Swapping residues in a nanobody against aspartate dehydrogenase

The target is aspartate dehydrogenase from Cuneatibacter caecimuris, possibly a single domain of it.

Target sequence: MFGRRRKDQLKYDPAIQTPVLMISICTGEKTLGFRNKQTGETEQVACIRKDEELKELCRKFGIREEAIKKEW

Starting nanobody, numbered sequentially along the chain: QVQLVESGGGLVQVGGSLRLSCVVSGSNFLYVTIGWYRQAPGKRREMVADISFLESTEYAGSVKGRFTISRDNAKKTSYLQMNNVKPEDTGVYYCRLKLLDGYWGQGTQVTVSS

Predicted structure:
Amino acid sequence: MFGRRRKDQLKYDPAIQTPVLMISICTGEKTLGFRNKQTGETEQVACIRKDEELKELCRKFGIREEAIKKEW
Amino acid sequence: QVQLVESGGGLVQVGGSLRLSCVVSGSNFLYVTIGWYRQAPGKRREMVADISFLESTEYAGSVKGRFTISRDNAKKTSYLQMNNVKPEDTGVYYCRLKLLDGYWGQGTQVTVSS
């Protein structure tokens, strides 16, 4: 692994985070976030408009789609 | 702190062009959807265009073919290129990070004159 030491980017760590899909009842908007298992704080990652966007994020972060917790 | 700052507004003649910019700081810009909205006096704020992190775009019917939304992830900036502007395009233009809570800029005025 070369040149990754100083990368400031969003990371997903399944040991400490649970992926959540937060769904607005009012607008139908969906937001993917990473919830810290101990603190309960959720880092919002992306607005999801289409299933293809969710699938791409799952591929990029190594998220099993079935592990995503849906919340309203 | 998340901040969005719009710029590029001003006076433009009918049929002319204008490019708006929205610089975003304090957020994870790479995976967010950025939207542009506008509000004319006496009207509700309406969506103009948005662009996803996959660069999939959506436009209001009233601006299709005339406006183009884009993003530059290295600069954490979204652009709204407004071409062939019409008087009904007059209003305050806002950018928004489309997350659950939503974050808005302060707006930039666009005035189309004949």
């Amino acid at each position: 692994m070369f040149g990754r030491r100083r990368k400031d980017q969003l990371k997903y760590d399944p040991a400490i985070q649970t992926p959540v899909l937060m769904i607005s009842i009012c607008t139908g908007e969906k937001t993917l976030g990473f919830r810290n298992k101990q603190t309960g704080e959720t880092e919002q990652v992306a607005c999801i408009r289409k299933d293809e966007e969710l699938k791409e994020l799952c591929r990029k972060f190594g998220i099993r789609e079935e592990a995503i917790k849906k919340e309203w | 702190q998340v901040q969005l700052v719009e710029s590029g507004g001003g006076l433009v003649q009918v049929g002319g062009s204008l490019r708006l910019s929205c610089v975003v700081s304090g957020s994870n810009f790479l995976y967010v959807t950025i939207g542009w909205y506008r509000q004319a006096p006496g009207k509700r704020r309406e969506m103009v265009a948005d662009i996803s992190f996959l660069e999939s775009t959506e436009y209001a019917g009233s601006v299709k073919g005339r406006f183009t939304i884009s993003r530059d992830n290295a600069k954490k900036t979204s652009y709204l290129q407004m071409n062939n502007v019409k008087p009904e395009d007059t209003g305050v233009y806002y950018c928004r990070l489309k997350l659950l809570d939503g974050y808005w800029g302060q707006g930039t005025q666009v005035t189309v004159s004949s």

All structures here are computed, and each effect comes from comparing predictions rather than from measurement.

The first trial is L30E/V32P, in CDR1. Should the binder carry this pair, its affinity is predicted to rise. Position 30 has no stable contact as either leucine or glutamate. Val32 only grazes the target's Val45, and proline adds a light touch on Ala46, while the binder's Lys76 gains a salt bridge to the target's Asp8. Proline may steady the loop by restricting its backbone, but the swaps cannot be credited separately. This design becomes the current lead.

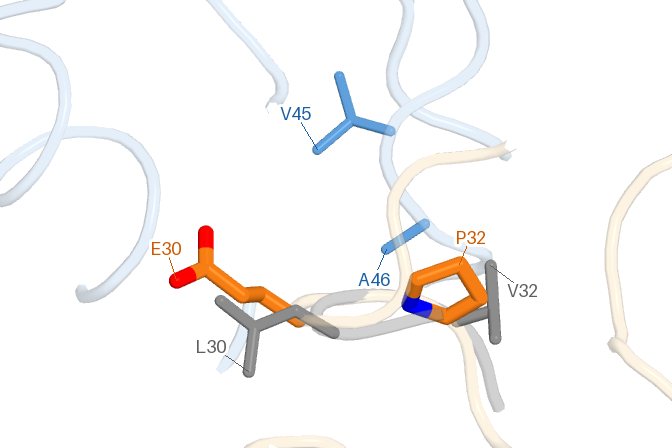
V32P and L30E near the target's Val45 and Ala46, with old side chains gray, new ones orange and target residues blue. In every panel, a dashed line is a polar contact in that particular model; some don't hold up in repeat predictions, and the text doesn't count them.

For Y31S/F53D/L99Y, the prediction is much weaker binding than the current lead. The binder's Tyr31 and Phe53 normally lie against a target helix, sharing Leu57, while Leu99 meets Gln44 on a target strand. The variant has no reliable placement, so its contacts cannot be read. Replacing the helix-facing rings with small polar groups plausibly costs packing, and aspartate would face the target's acidic Glu53 and Glu56.

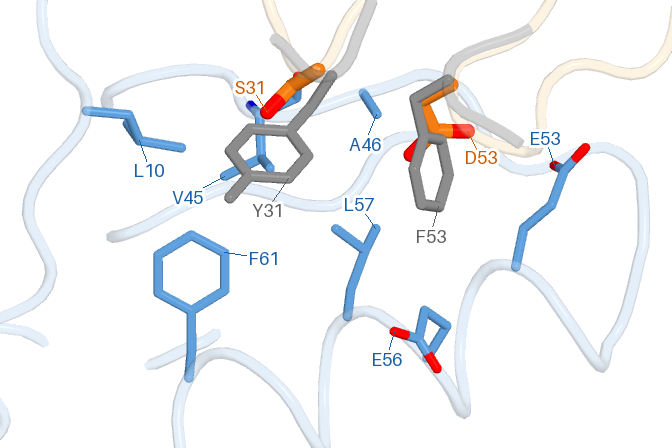
Y31S and F53D laid onto the earlier pose, near the target's Leu10, Val45, Glu53, Glu56, Leu57 and Phe61.

The sequence containing F53T is modelled as binding far more loosely. Phe53, in CDR2, covers the target's Glu53, Glu56 and Leu57, and with threonine the complex has no dependable pose. This single swap suggests that a short, partly polar side chain cannot replace the ring, which can rest on both leucine and the carbon stems of glutamates.

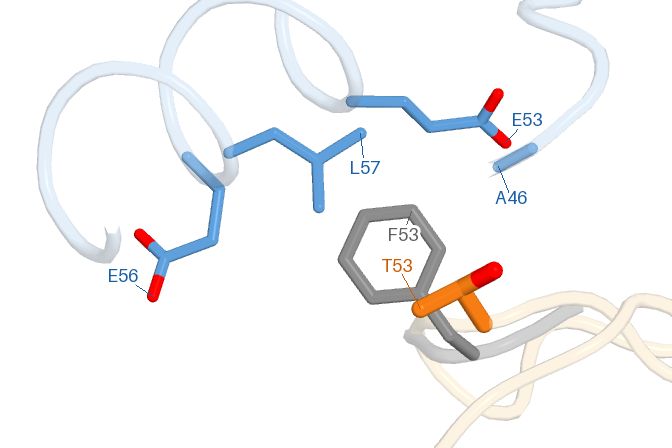
F53T laid onto the earlier pose, near the target's Ala46, Glu53, Glu56 and Leu57.

Next comes T33I/S52T/E58Q, which appears to help predicted binding greatly. Thr33 hardly reaches the target's Arg49, whereas isoleucine packs against Glu29 and Cys47. Ser52 only brushes Arg49 and Glu53, whereas threonine packs against both and hydrogen-bonds to Glu53. Gln58 still rests on Arg49 but gives up the glutamate's salt bridge.

Elsewhere, the binder's Asn28 hydrogen-bonds to the backbone of the target's Val45. Its Tyr31 shifts from Val45 to Ala46 and forms a backbone-to-backbone hydrogen bond with Cys47, while its Lys76 loses the bridge to Asp8. Closer packing seems to outweigh the lost charge pairs, though no swap is isolated. All three enter the current lead.

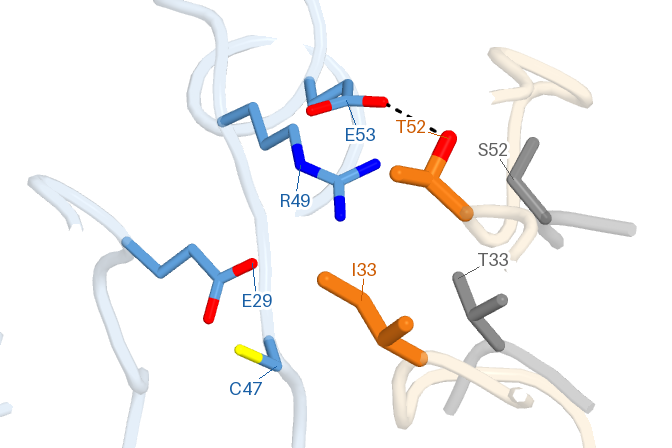
S52T and T33I with the target's Glu29, Cys47, Arg49 and Glu53.

Put simply, P32A is expected to make the binder stick much less tightly. Pro32 lightly touches the target's Val45, Ala46 and Cys47, and alanine reaches only Cys47. Elsewhere the binder gains some packing and loses some. Such faint changes hardly explain the size of the drop, so proline may matter mainly for shaping CDR1.

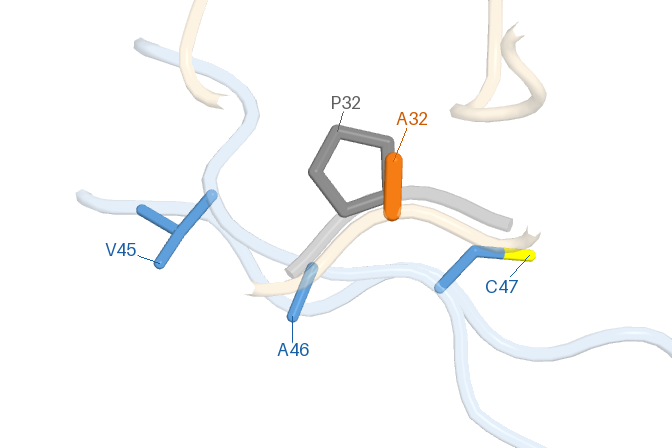
P32A beside the target's Val45, Ala46 and Cys47.

Should the binder carry F53W/D101Y, its predicted affinity falls sharply. Phe53 now fits against the target's Ile48 as well as the helix, while Asp101, in CDR3, just grazes Gln44. No trustworthy pose emerges for the variant. Tryptophan may be too large for the space, but the new tyrosine could also be responsible.

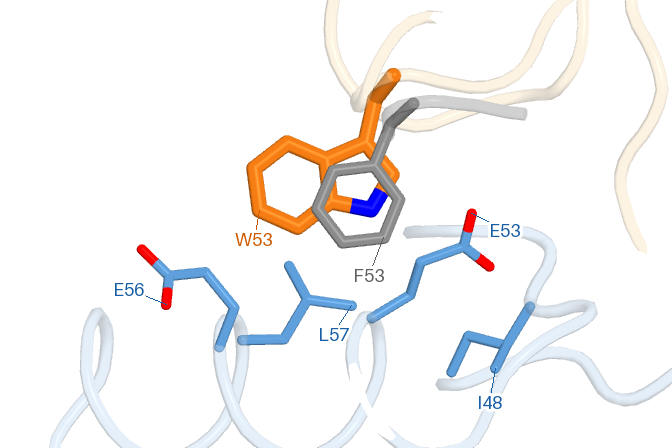
F53W with the target's Ile48, Glu53, Glu56 and Leu57.

For L99A, the computed verdict is greatly weakened binding. Leu99, in CDR3, lies on the target's Thr31 and along Gln44, Val45 and Ala46. Alanine keeps Thr31 and meets Cys47, but loses the rest. The neighboring Leu100 also loses its packing and backbone hydrogen bond with Thr31. Leucine therefore seems both to cover the strand and to position the next residue.

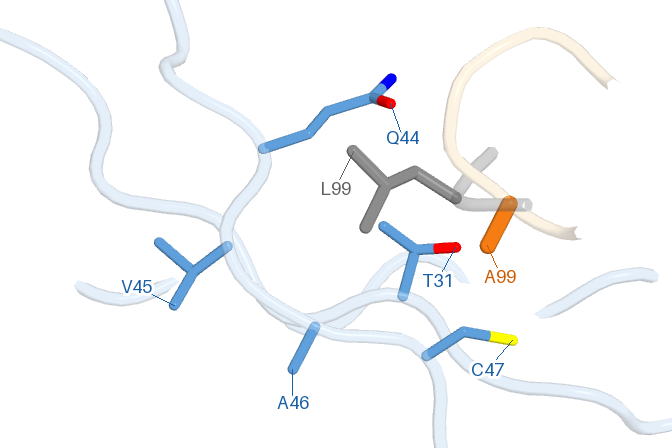
L99A with the target's Thr31, Gln44, Val45, Ala46 and Cys47.

The sequence containing F53S/L99I/L100G is predicted to bind far more loosely. Serine at 53 retains only a faint touch on the target's Leu57. Isoleucine at 99 keeps Gln44 and Val45 but misses Thr31 and Ala46. Glycine at 100 keeps the backbone hydrogen bond to Gln44 and loses its hold on Thr31, and the binder's Gln58 leaves Arg49. Packing thins on both helix and strands, so the cost may be shared.

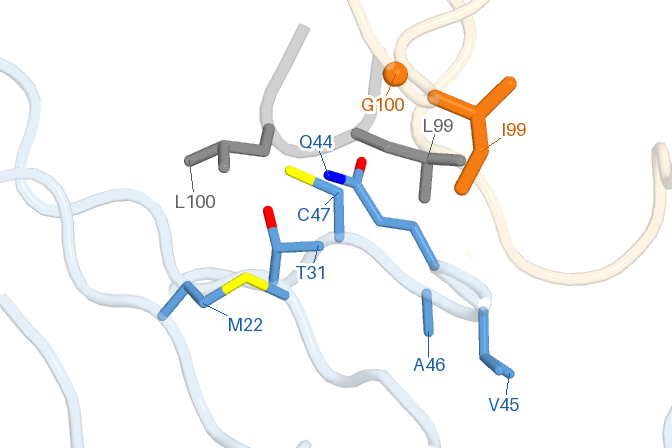
L99I and L100G with the target's Met22, Thr31, Gln44, Val45, Ala46 and Cys47.

The swap L100W seems to help binding in the prediction. Leu100 packs against the target's Thr31 and makes backbone hydrogen bonds to Thr31 and Gln44. Tryptophan preserves these and extends across Met22, Ile23 and Ser24. The binder's Ile33 also gains Arg49, although Leu99 loses Thr31. The broad indole ring apparently covers strand surface that leucine leaves unused. Trp100 joins the current lead.

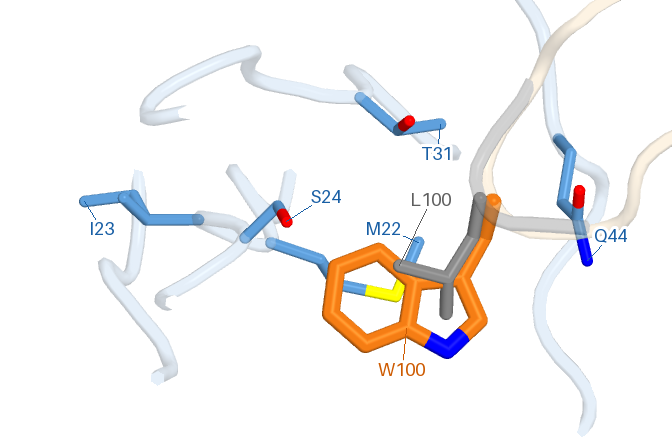
L100W with the target's Met22, Ile23, Ser24, Thr31 and Gln44.

In short, Y31V/D50Y/L99F is expected to loosen the binder's grip greatly. In the current lead, Tyr31 spans the target's Ala46, Leu57, Lys60 and Phe61. Asp50 forms a salt bridge with Arg49, despite sitting near the like-charged Glu29, and Leu99 follows the strand. The variant cannot be placed with confidence. Shortening position 31, removing the charge pair or crowding position 99 could each contribute.

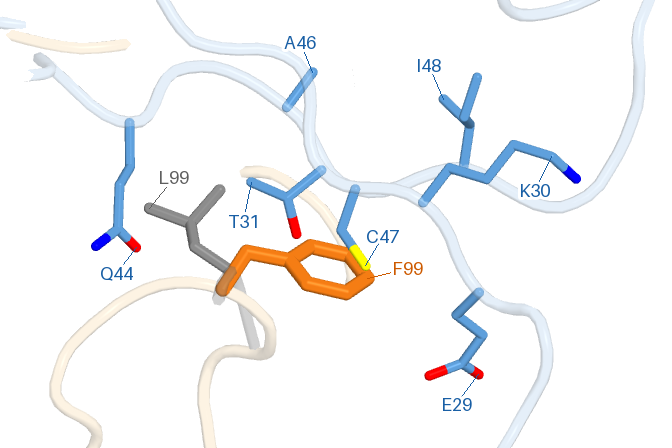
L99F laid onto the earlier pose, near the target's Glu29, Thr31, Gln44, Ala46 and Cys47.

Should the binder carry F53P, its affinity is modelled to fall steeply. Proline still meets the target's Ile48 but loses the helix residues Glu53, Glu56 and Leu57. New packing between the binder's Thr52 and Arg49 does not compensate. As with threonine, the likely problem is reach, and proline may also distort CDR2.

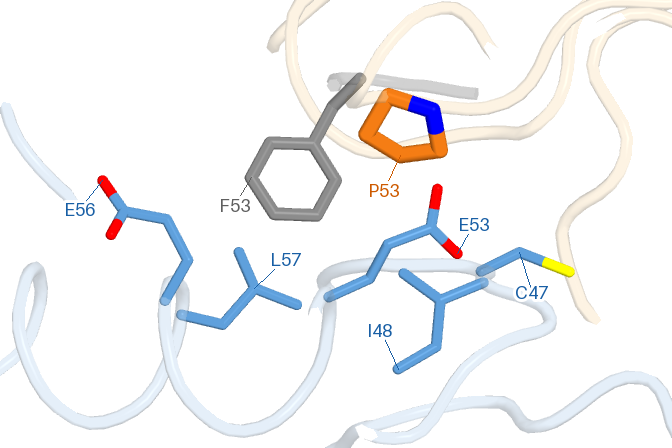
F53P with the target's Cys47, Ile48, Glu53, Glu56 and Leu57.

For L99V, predicted binding is far weaker than that of the current lead. Leucine covers the target's Gln44, Val45 and Ala46, whereas valine reaches only Gln44. Valine is also hydrophobic, but it is shorter and branches closer to the backbone. Alanine and isoleucine likewise miss Ala46, which suggests that leucine's particular shape matters here.

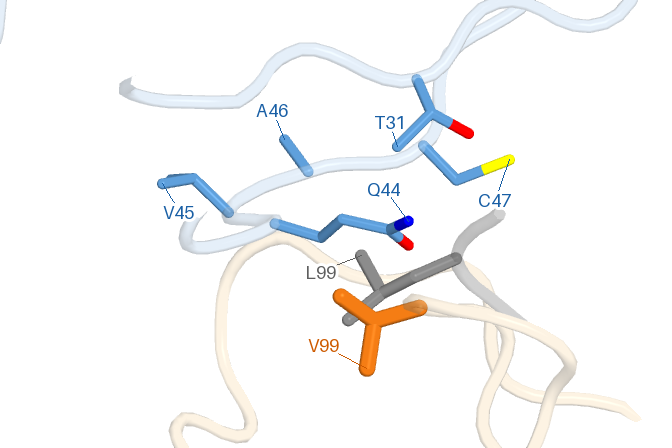
L99V with the target's Thr31, Gln44, Val45, Ala46 and Cys47.

The sequence containing P32A/T52S/W100K is computed to bind much more loosely. Ala32 again touches only the target's Cys47. Ser52 keeps the hydrogen bond to Glu53 but, lacking threonine's methyl group, loses the packing. Lys100 keeps the backbone bonds and lies on Met22, Thr31 and Gln44, but leaves Ile23 and Ser24 uncovered. The binder also loses Asn28's bond to Val45 and Phe53's contact with Glu56. Since P32A is costly alone, the effect of the other swaps is uncertain.

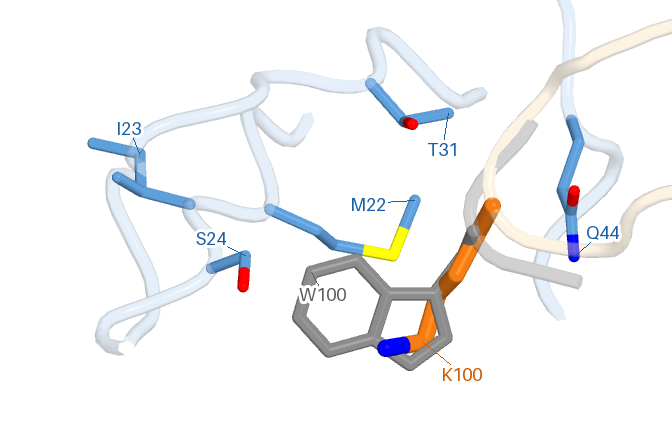
W100K with the target's Met22, Ile23, Ser24, Thr31 and Gln44.

The combination Y31W/L54R/L99Q appears to hurt predicted binding badly. Leu54 ordinarily rests on the target's Glu52, Glu53 and Glu56, so arginine might look like a natural partner. The variant has no reliable pose, however, and that idea cannot be judged separately. Tryptophan could crowd Tyr31's site by the helix, and glutamine puts a polar group where Leu99 covers Val45 and Ala46.

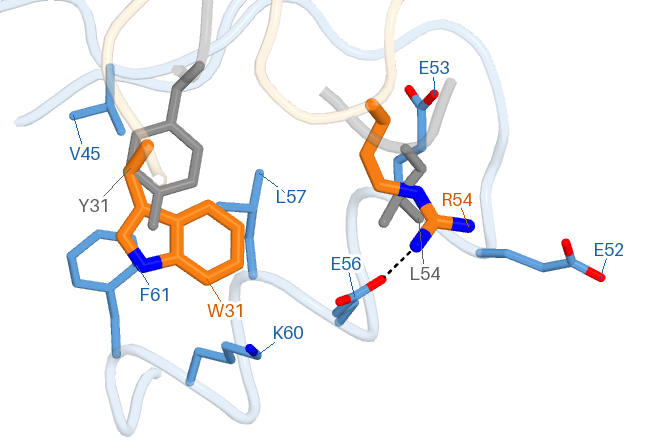
Y31W and L54R with the target's Val45, Glu52, Glu53, Glu56, Leu57, Lys60 and Phe61.

Put plainly, P32S/F53M/D101Q is predicted to make the binder stick far less tightly. Ser32 keeps proline's light contacts, and Met53 holds the helix but loses the target's Ile48. Asp101 hydrogen-bonds to Gln44 in the current lead, whereas glutamine merely brushes it. The binder's Thr52 gains Arg49, but Trp100 loses Ile23, and Asn28 and Tyr31 lose their bonds to the target's backbone. Those broken bonds fit the idea that proline organizes CDR1, without proving it.

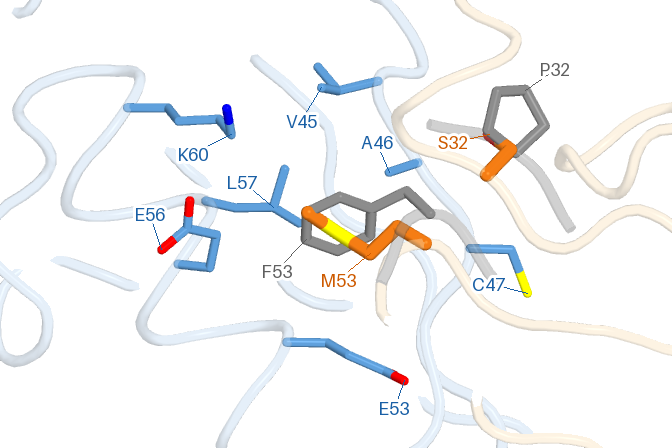
F53M and P32S with the target's Val45, Ala46, Cys47, Glu53, Glu56 and Leu57.

Should the binder carry F53I/L54N/Q58Y, its expected affinity drops a long way. These CDR2 swaps replace the phenylalanine and leucine that lie on the target's helix, along with the glutamine that rests on Arg49. No convincing pose results. Losing the ring is a plausible cause, given the single swaps at position 53, but the other changes may add to it.

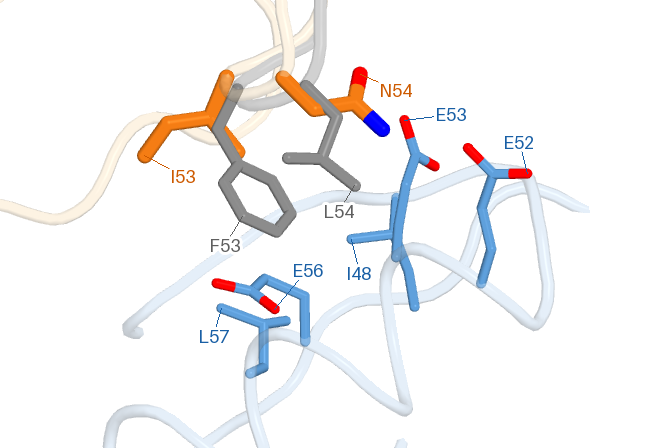
F53I and L54N laid onto the earlier pose, near the target's Ile48, Glu52, Glu53, Glu56 and Leu57.

For I33F/T52Y/W100T, the prediction is greatly weakened binding. Ile33 sits against the target's Glu29, Cys47 and Arg49, and Thr52 against Glu53, so aromatic rings may overfill both spots. Threonine at 100 is unlikely to span the surface that tryptophan covers. These explanations remain guesses, because the variant has no dependable placement.

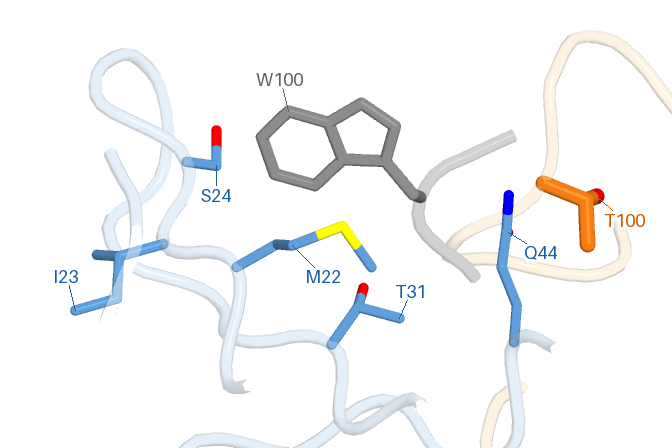
W100T laid onto the earlier pose, near the target's Met22, Ile23, Ser24, Thr31 and Gln44.

The best design overall carries L30E/V32P/T33I/S52T/E58Q/L100W. It has a confidently modelled interface and is predicted to bind far better than the starting nanobody.

Final sequence: QVQLVESGGGLVQVGGSLRLSCVVSGSNFEYPIIGWYRQAPGKRREMVADITFLESTQYAGSVKGRFTISRDNAKKTSYLQMNNVKPEDTGVYYCRLKLWDGYWGQGTQVTVSS

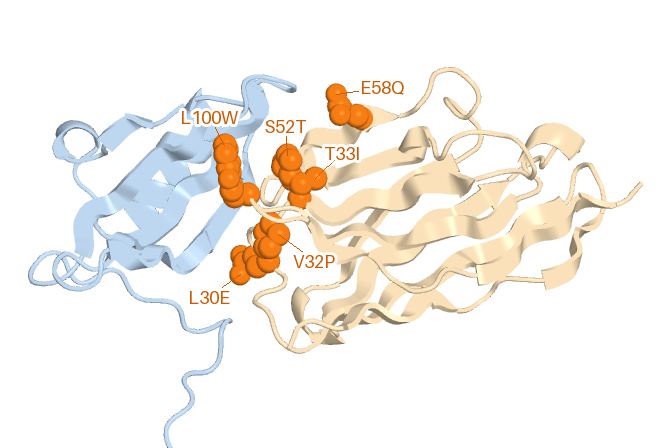
The whole final complex, with the target pale blue, the binder pale orange and side chains that differ from the start as orange spheres.

Against this target, the predictions favor a binder that covers both the helix and the neighboring strands. Single swaps give the firmest guidance: phenylalanine at 53 to span the target's Ile48 and helix, leucine at 99 along Gln44 to Ala46, tryptophan at 100 across Met22 to Ser24, and proline at 32, probably for loop shape.

Other preferences rest on combined swaps. They include Tyr31 against the target's Leu57, Lys60 and Phe61, a compact branched Ile33 by Cys47, and Thr52 and Leu54 on the helix's glutamates. The favored design also keeps Asp50 paired with the target's Arg49, Lys98 paired with Glu29, and hydrogen bonds from Asn28 and Asp101 to the strand.

The predictions argue against shortening the side chains at 53 or 99, replacing Pro32, or assuming that one hydrophobic residue can stand in for another. Added bulk is favored where there is surface left to cover, as at position 100.